Recognition of an acidic surface on S-adenosylmethionine decarboxylase

A protein surface that mixes carboxylates with nonpolar side chains poses a chemical problem: a partner must cover the hydrophobic groups without stranding the neighboring charges away from water. An 89-residue minibinder faced such a site on bacterial S-adenosylmethionine decarboxylase. All structures and binding outcomes here were computed, not measured.

The target sequence was: MTSHNQVNSTQAPWGQHLVLDFNGCSKELLSNKENILNWSKELVEAIDMVAYGEPIIEHFATHSHEAAGYTLLQMIETSNIAAHFAENIGQAYIDVFSCKAFDVEVALEVCKKYFNPAKFNMHSMDRGFHKNDQAGERNFSKEVQNEQAA

The starting binder was: SLEERILALLDLNPEISDPESPAFTPRKRRARAIQIEVLRRLARRYEELRRSGAPPEEIEEVRNRIQVILENAFKVSPEEFEELMREVQ

Structure prediction before any mutation:
């Protein structure tokens, strides 16, 4: 029901999806529940979104050394933020999905501030369909190659 | 420069825009600081792209990103944004 806040354009996408892969994060930052909770709150604020309820956060200390870590889900009024923090291998996997436009660099800067990666991958995708969309014809996101976070 | 004009525009509403506004929680203060830092970078990139004759699509992408931040975080209207950018064009 929230109004469409995208830039006024006849080709504005329905939504936007940011995907971040972080490497070289410290286990201390990725396994600290309060750090993750503070991150989610600052991210929601910085991309001018409205949290819908409290985040769900659980530690899956599981069968897999490489996968064990916190998962966070935060509903926002325009969709959600999701993340998994693979603490033992220093990696974080972050999704920001919203039908309200947001700036990917603002989001990235908050994420880098809280998790301090040595390297990252970033993918940004438009979500939605074009007029007369045909099977097999889709917009593809541009990949931003990894850069040193320092 | 566009950077200077953006900052002047934000100064017209310091209650909304100034990260040091006493009305802000610590979280909001930090968020504003990041938003302003990114705006400064985008403004410089915008002028660099124009000066270097970059493809129009690249220039438009940066222009749109500036607009998203100004409208969402700083409540700049589409009219105000168009006026801001008219003096750069």

The binder's second helix laid A31 against target E45 and A46, I34 against target V106 and V110, and V38 against target E105 and V106. Its R30 and R41 paired with target glutamates. From the third helix, V68, I69 and N72 met the target loops bearing D48 and A101 to D103.

For the swap L42Y, in the second helix, the predicted binding verdict was strongly favorable. The leucine had only grazed target D103 and E105, whereas the tyrosine rested against both and hydrogen-bonded to D103. A ring tipped with a hydroxyl probably suited these carboxylates better than a purely aliphatic group. Binder Q35 also gained contact with target V106, while binder R65 lost its salt bridge to D103. This variant became the current lead.

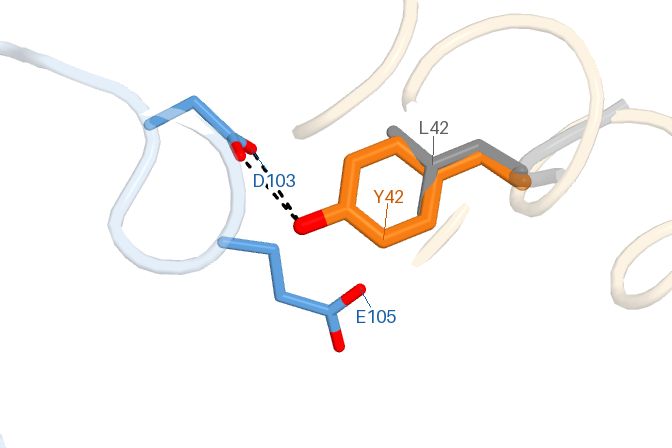
L42Y is shown beside target D103 and E105, with the old side chain in gray, the new one in orange and target residues in blue. Here and below, any dashes link polar atoms that lie close in one sampled model; some don't hold up in repeat predictions, and the text doesn't count them.

Versus the current lead, R65M in the third helix was predicted to bind far worse. The arginine had only brushed target D103, V104 and E105, yet with methionine the binder could not be placed reliably. Positive charge near this acidic patch may have mattered even without close contact. R65 was kept.

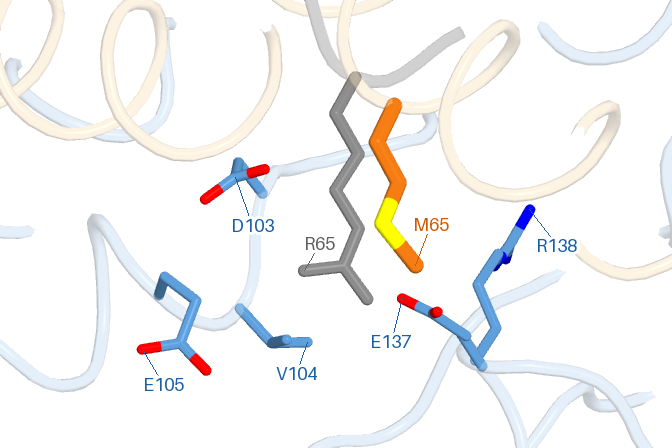
R65M is shown with target D103, V104, E105, E137 and R138.

Within the second helix, R30E and Q35H together sharply decreased the predicted affinity. At binder position 30, a salt bridge to target E42 gave way to neighboring negative charges. The histidine preserved the glutamine's hydrogen bond to the backbone of target A46 and its contact with V106. Repulsion was thus the likelier cause, although neither swap was tested alone. Both were dropped.

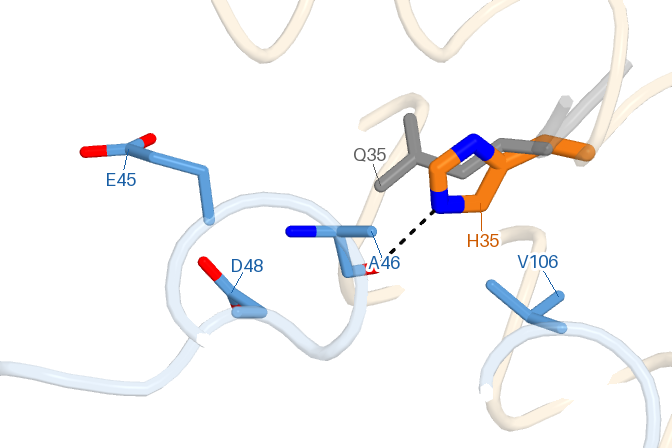
Q35H is shown with target E45, A46, D48 and V106.

Modelled binding after Y42A was far worse than that of the current lead. A methyl group could replace neither the hydrogen bond to target D103 nor the ring lying against D103 and E105, and no dependable bound arrangement emerged. This suggested that the tyrosine contributed through its own contacts, beyond simply removing leucine, and it stayed.

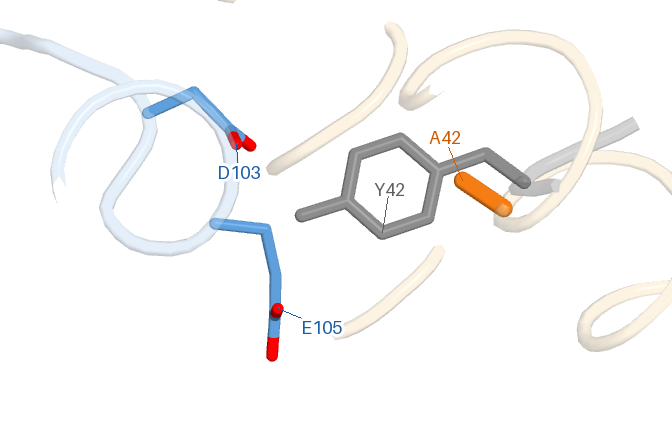
Y42A is shown with target D103 and E105.

For A31N with E60S, the computed verdict was strongly unfavorable. The alanine had sat against target E45 and A46; the larger, polar asparagine touched E42 and A46 instead. Binder position 60, in the third helix, had no lasting target contact with either side chain. A poor fit at position 31 was plausible but unproven, and a new salt bridge from binder R27 to target E45 did not rescue the pair.

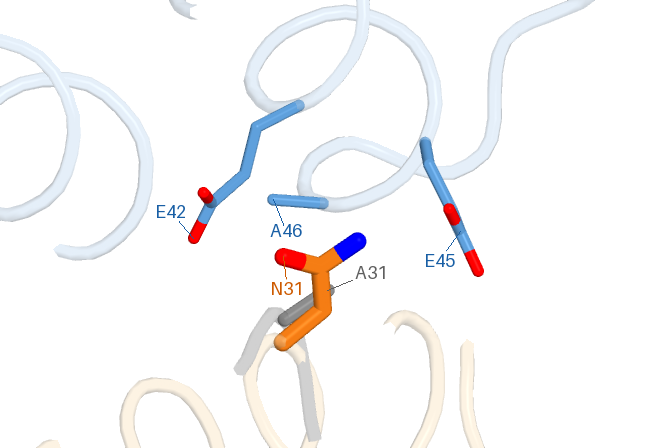
A31N is shown with target E42, E45 and A46.

Compared with the current lead, the variant carrying I34V and V68L was predicted to bind better. The smaller V34 still covered target V106 and V110. The longer L68 kept target A101 and F102, gave up V7 and reached D103. Leucine may have followed that loop more closely, but the gain belonged to the pair, and both swaps joined Y42 in the current lead.

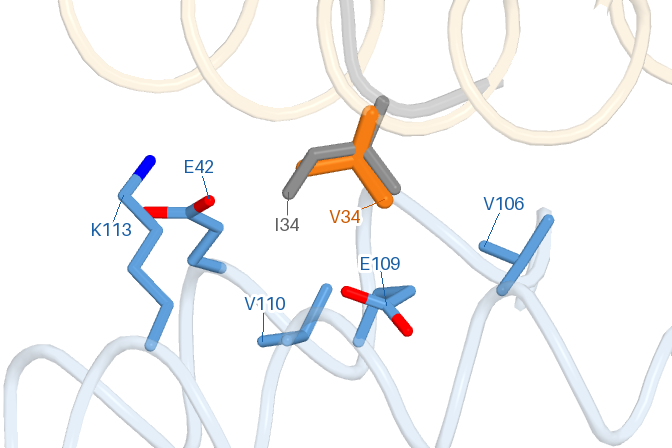
I34V is shown with target E42, V106, E109, V110 and K113.

In the binder's third helix, E61D decreased the expected affinity. The swap kept the charge while shortening the side chain by a methylene. Neither residue engaged the target consistently, so the contacts did not explain the loss. E61 was retained.

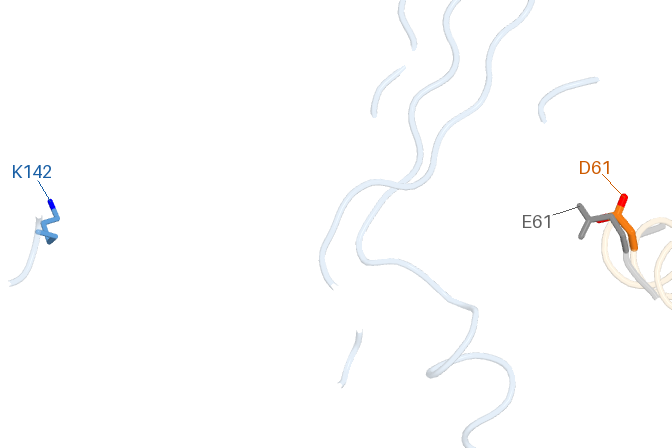
E61D is shown with target K142.

After Y42H and I69H, predicted binding was worse than that of the current lead. H42 reproduced the tyrosine's hydrogen bond to target D103 and its packing against D103 and E105. H69 exchanged the isoleucine's packing against target D103 and V106 for a hydrogen bond to D103, and binder K28 lost touch with target E45. The added polar bond may not have repaid the lost nonpolar contact, though the smaller ring at position 42 could also have contributed. Neither swap was kept.

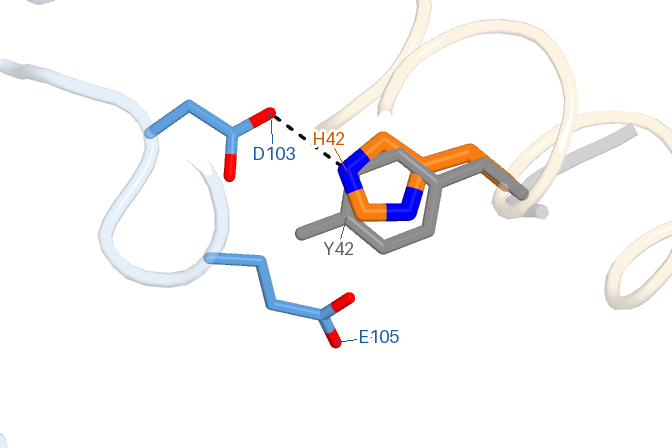
Y42H is shown with target D103 and E105.

For R41Y combined with L68I, the modelled verdict was strongly unfavorable. R41 had formed a salt bridge with target E109, and L68 had lain along target A101 to D103. The variant gave no trustworthy complex, leaving its contacts unknown. Either the lost charge or isoleucine's branching close to the backbone could have been responsible, and the current lead stood.

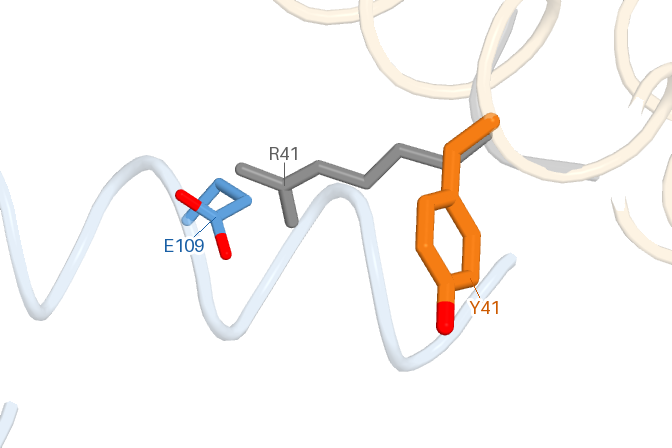
R41Y is shown with target E109, with the variant laid onto the earlier design's pose.

Against the current lead, E71V in the third helix was computed to bind better. Neither glutamate nor valine held a persistent contact with the target, so the interface offered no direct explanation. Removing a negative charge might have eased long-range repulsion from the acidic site. The swap was carried forward into the current lead.

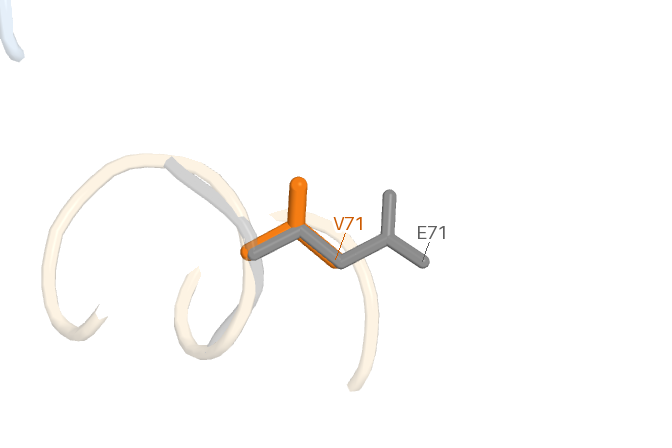
E71V is shown with no target residue close enough to be drawn.

Within that helix, L68Y greatly decreased the predicted affinity. The tyrosine still touched target A101 and F102 and added a hydrogen bond to the A101 backbone. However, it lost the leucine's contact with target D103, and binder N72 came away from target D48. The rigid ring probably fitted this loop less well, and leucine was retained.

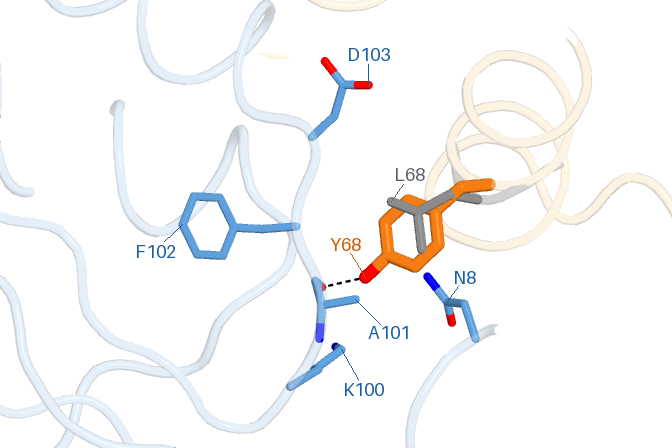
L68Y is shown with target N8, K100, A101, F102 and D103.

Expected binding after I69K fell far below that of the current lead. The isoleucine had rested on target D103. The lysine instead formed a salt bridge with target D48, and binder L68 lost its own contact with D103. An ion pair, which carries a cost in displaced water, was apparently a poor exchange for that packing. I69 stayed.

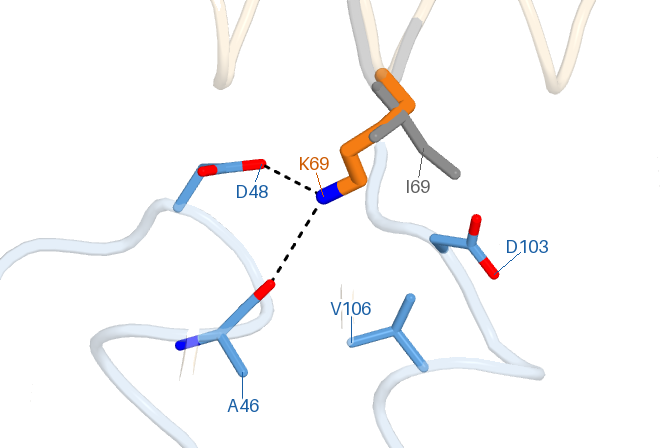
I69K is shown with target A46, D48, D103 and V106.

For A31G, the predicted verdict was strongly unfavorable. Where alanine had nestled against target E45 and A46, glycine only skimmed E42 and A46. The binder shifted, and its R27 lost contact with target K41 and E42. The methyl group may have seated the second helix, which glycine could also have made more flexible. Alanine was kept.

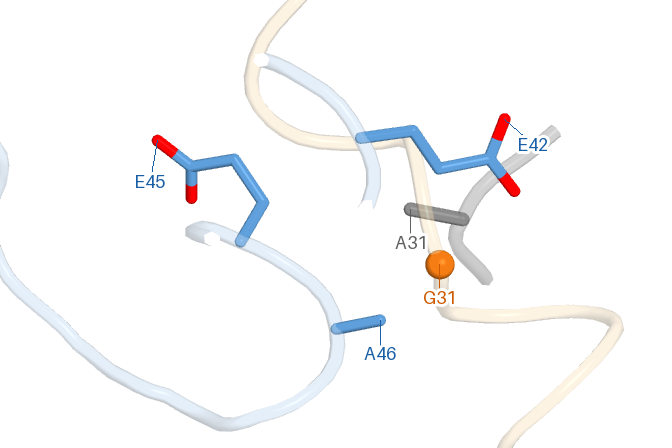
A31G is shown with target E42, E45 and A46.

Versus the current lead, N72Y was modelled as binding far worse. The asparagine had leaned on target D48, while the tyrosine lay against target K100 and A101. Its bulk seemed to redirect it from one loop to the other without compensation, and the swap was discarded.

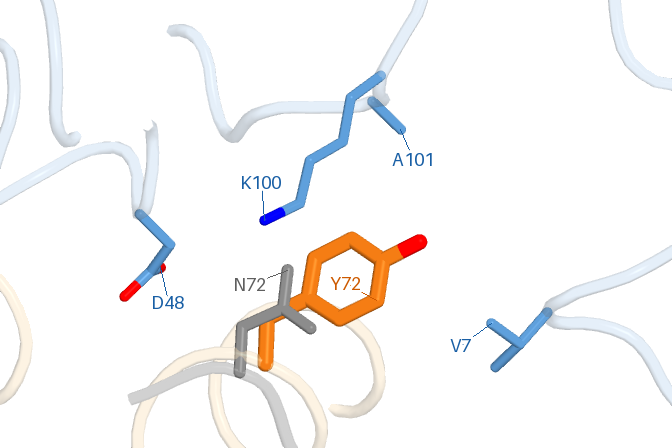
N72Y is shown with target V7, D48, K100 and A101.

Together, L68F and I69N sharply lowered the binder's computed affinity. The original aliphatic pair had covered target A101, F102 and D103; with an aromatic ring and a polar amide in their place, no credible binding geometry was found. Disrupted loop packing was a reasonable inference, though it could not be assigned to either swap. Both were rejected.

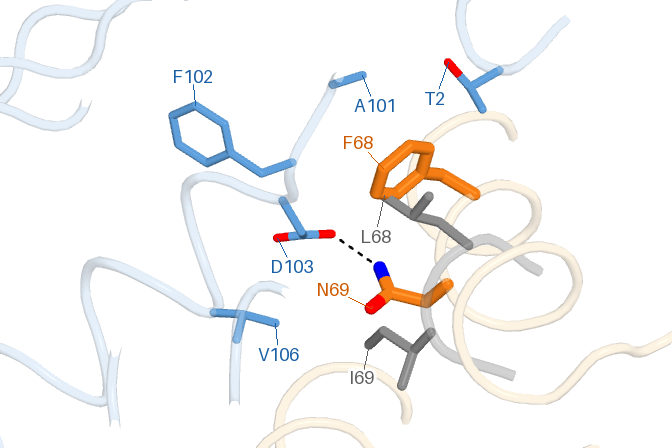
L68F and I69N are shown with target T2, A101, F102, D103 and V106.

Predicted binding after R41I was far weaker than that of the current lead. The arginine's salt bridge to target E109 disappeared, and the shorter, uncharged isoleucine found no stable partner. Binder Q35 also lost its packing against target A46 and a hydrogen bond to target D48. Arginine's reach and charge probably helped hold the helix in place, and it was retained.

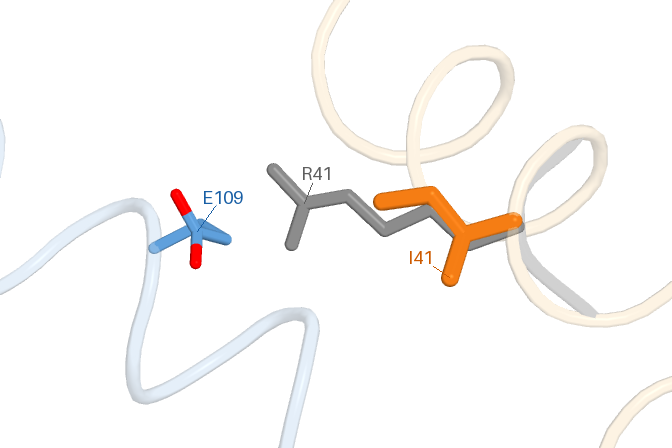
R41I is shown with target E109.

The best design overall carried I34V, L42Y, V68L and E71V. It was predicted to bind far better than the starting binder, with a confidently modelled interface.

Its sequence was: SLEERILALLDLNPEISDPESPAFTPRKRRARAVQIEVLRRYARRYEELRRSGAPPEEIEEVRNRIQLILVNAFKVSPEEFEELMREVQ

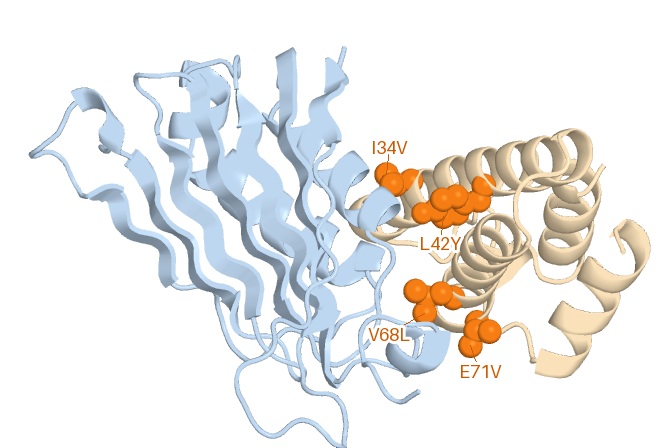
The whole final complex is shown with the target in pale blue, the binder in pale orange and the side chains that differ from the start as orange spheres.

Against this target, the predictions favored compact nonpolar contacts bordered by partners for the carboxylates. On the binder's second helix, that meant alanine at 31 against target E45 and A46, valines at 34 and 38 around target V106, and tyrosine at 42 over target D103 and E105. Binder Q35 supplied hydrogen bonds to target A46 and D48, while binder K28, R30 and R41 paired with target E45, E42 and E109, respectively. On the third helix, the favored residues were arginine at 65, leucine at 68 and isoleucine at 69 along the target's A101 to D103 loop, asparagine at 72 beside target D48, and valine at the noncontacting position 71. The predictions disfavored variants that removed those arginines, changed the size of residue 31, truncated Y42, placed aromatic rings at 68 or 72, or traded the packing at 69 for a polar bond.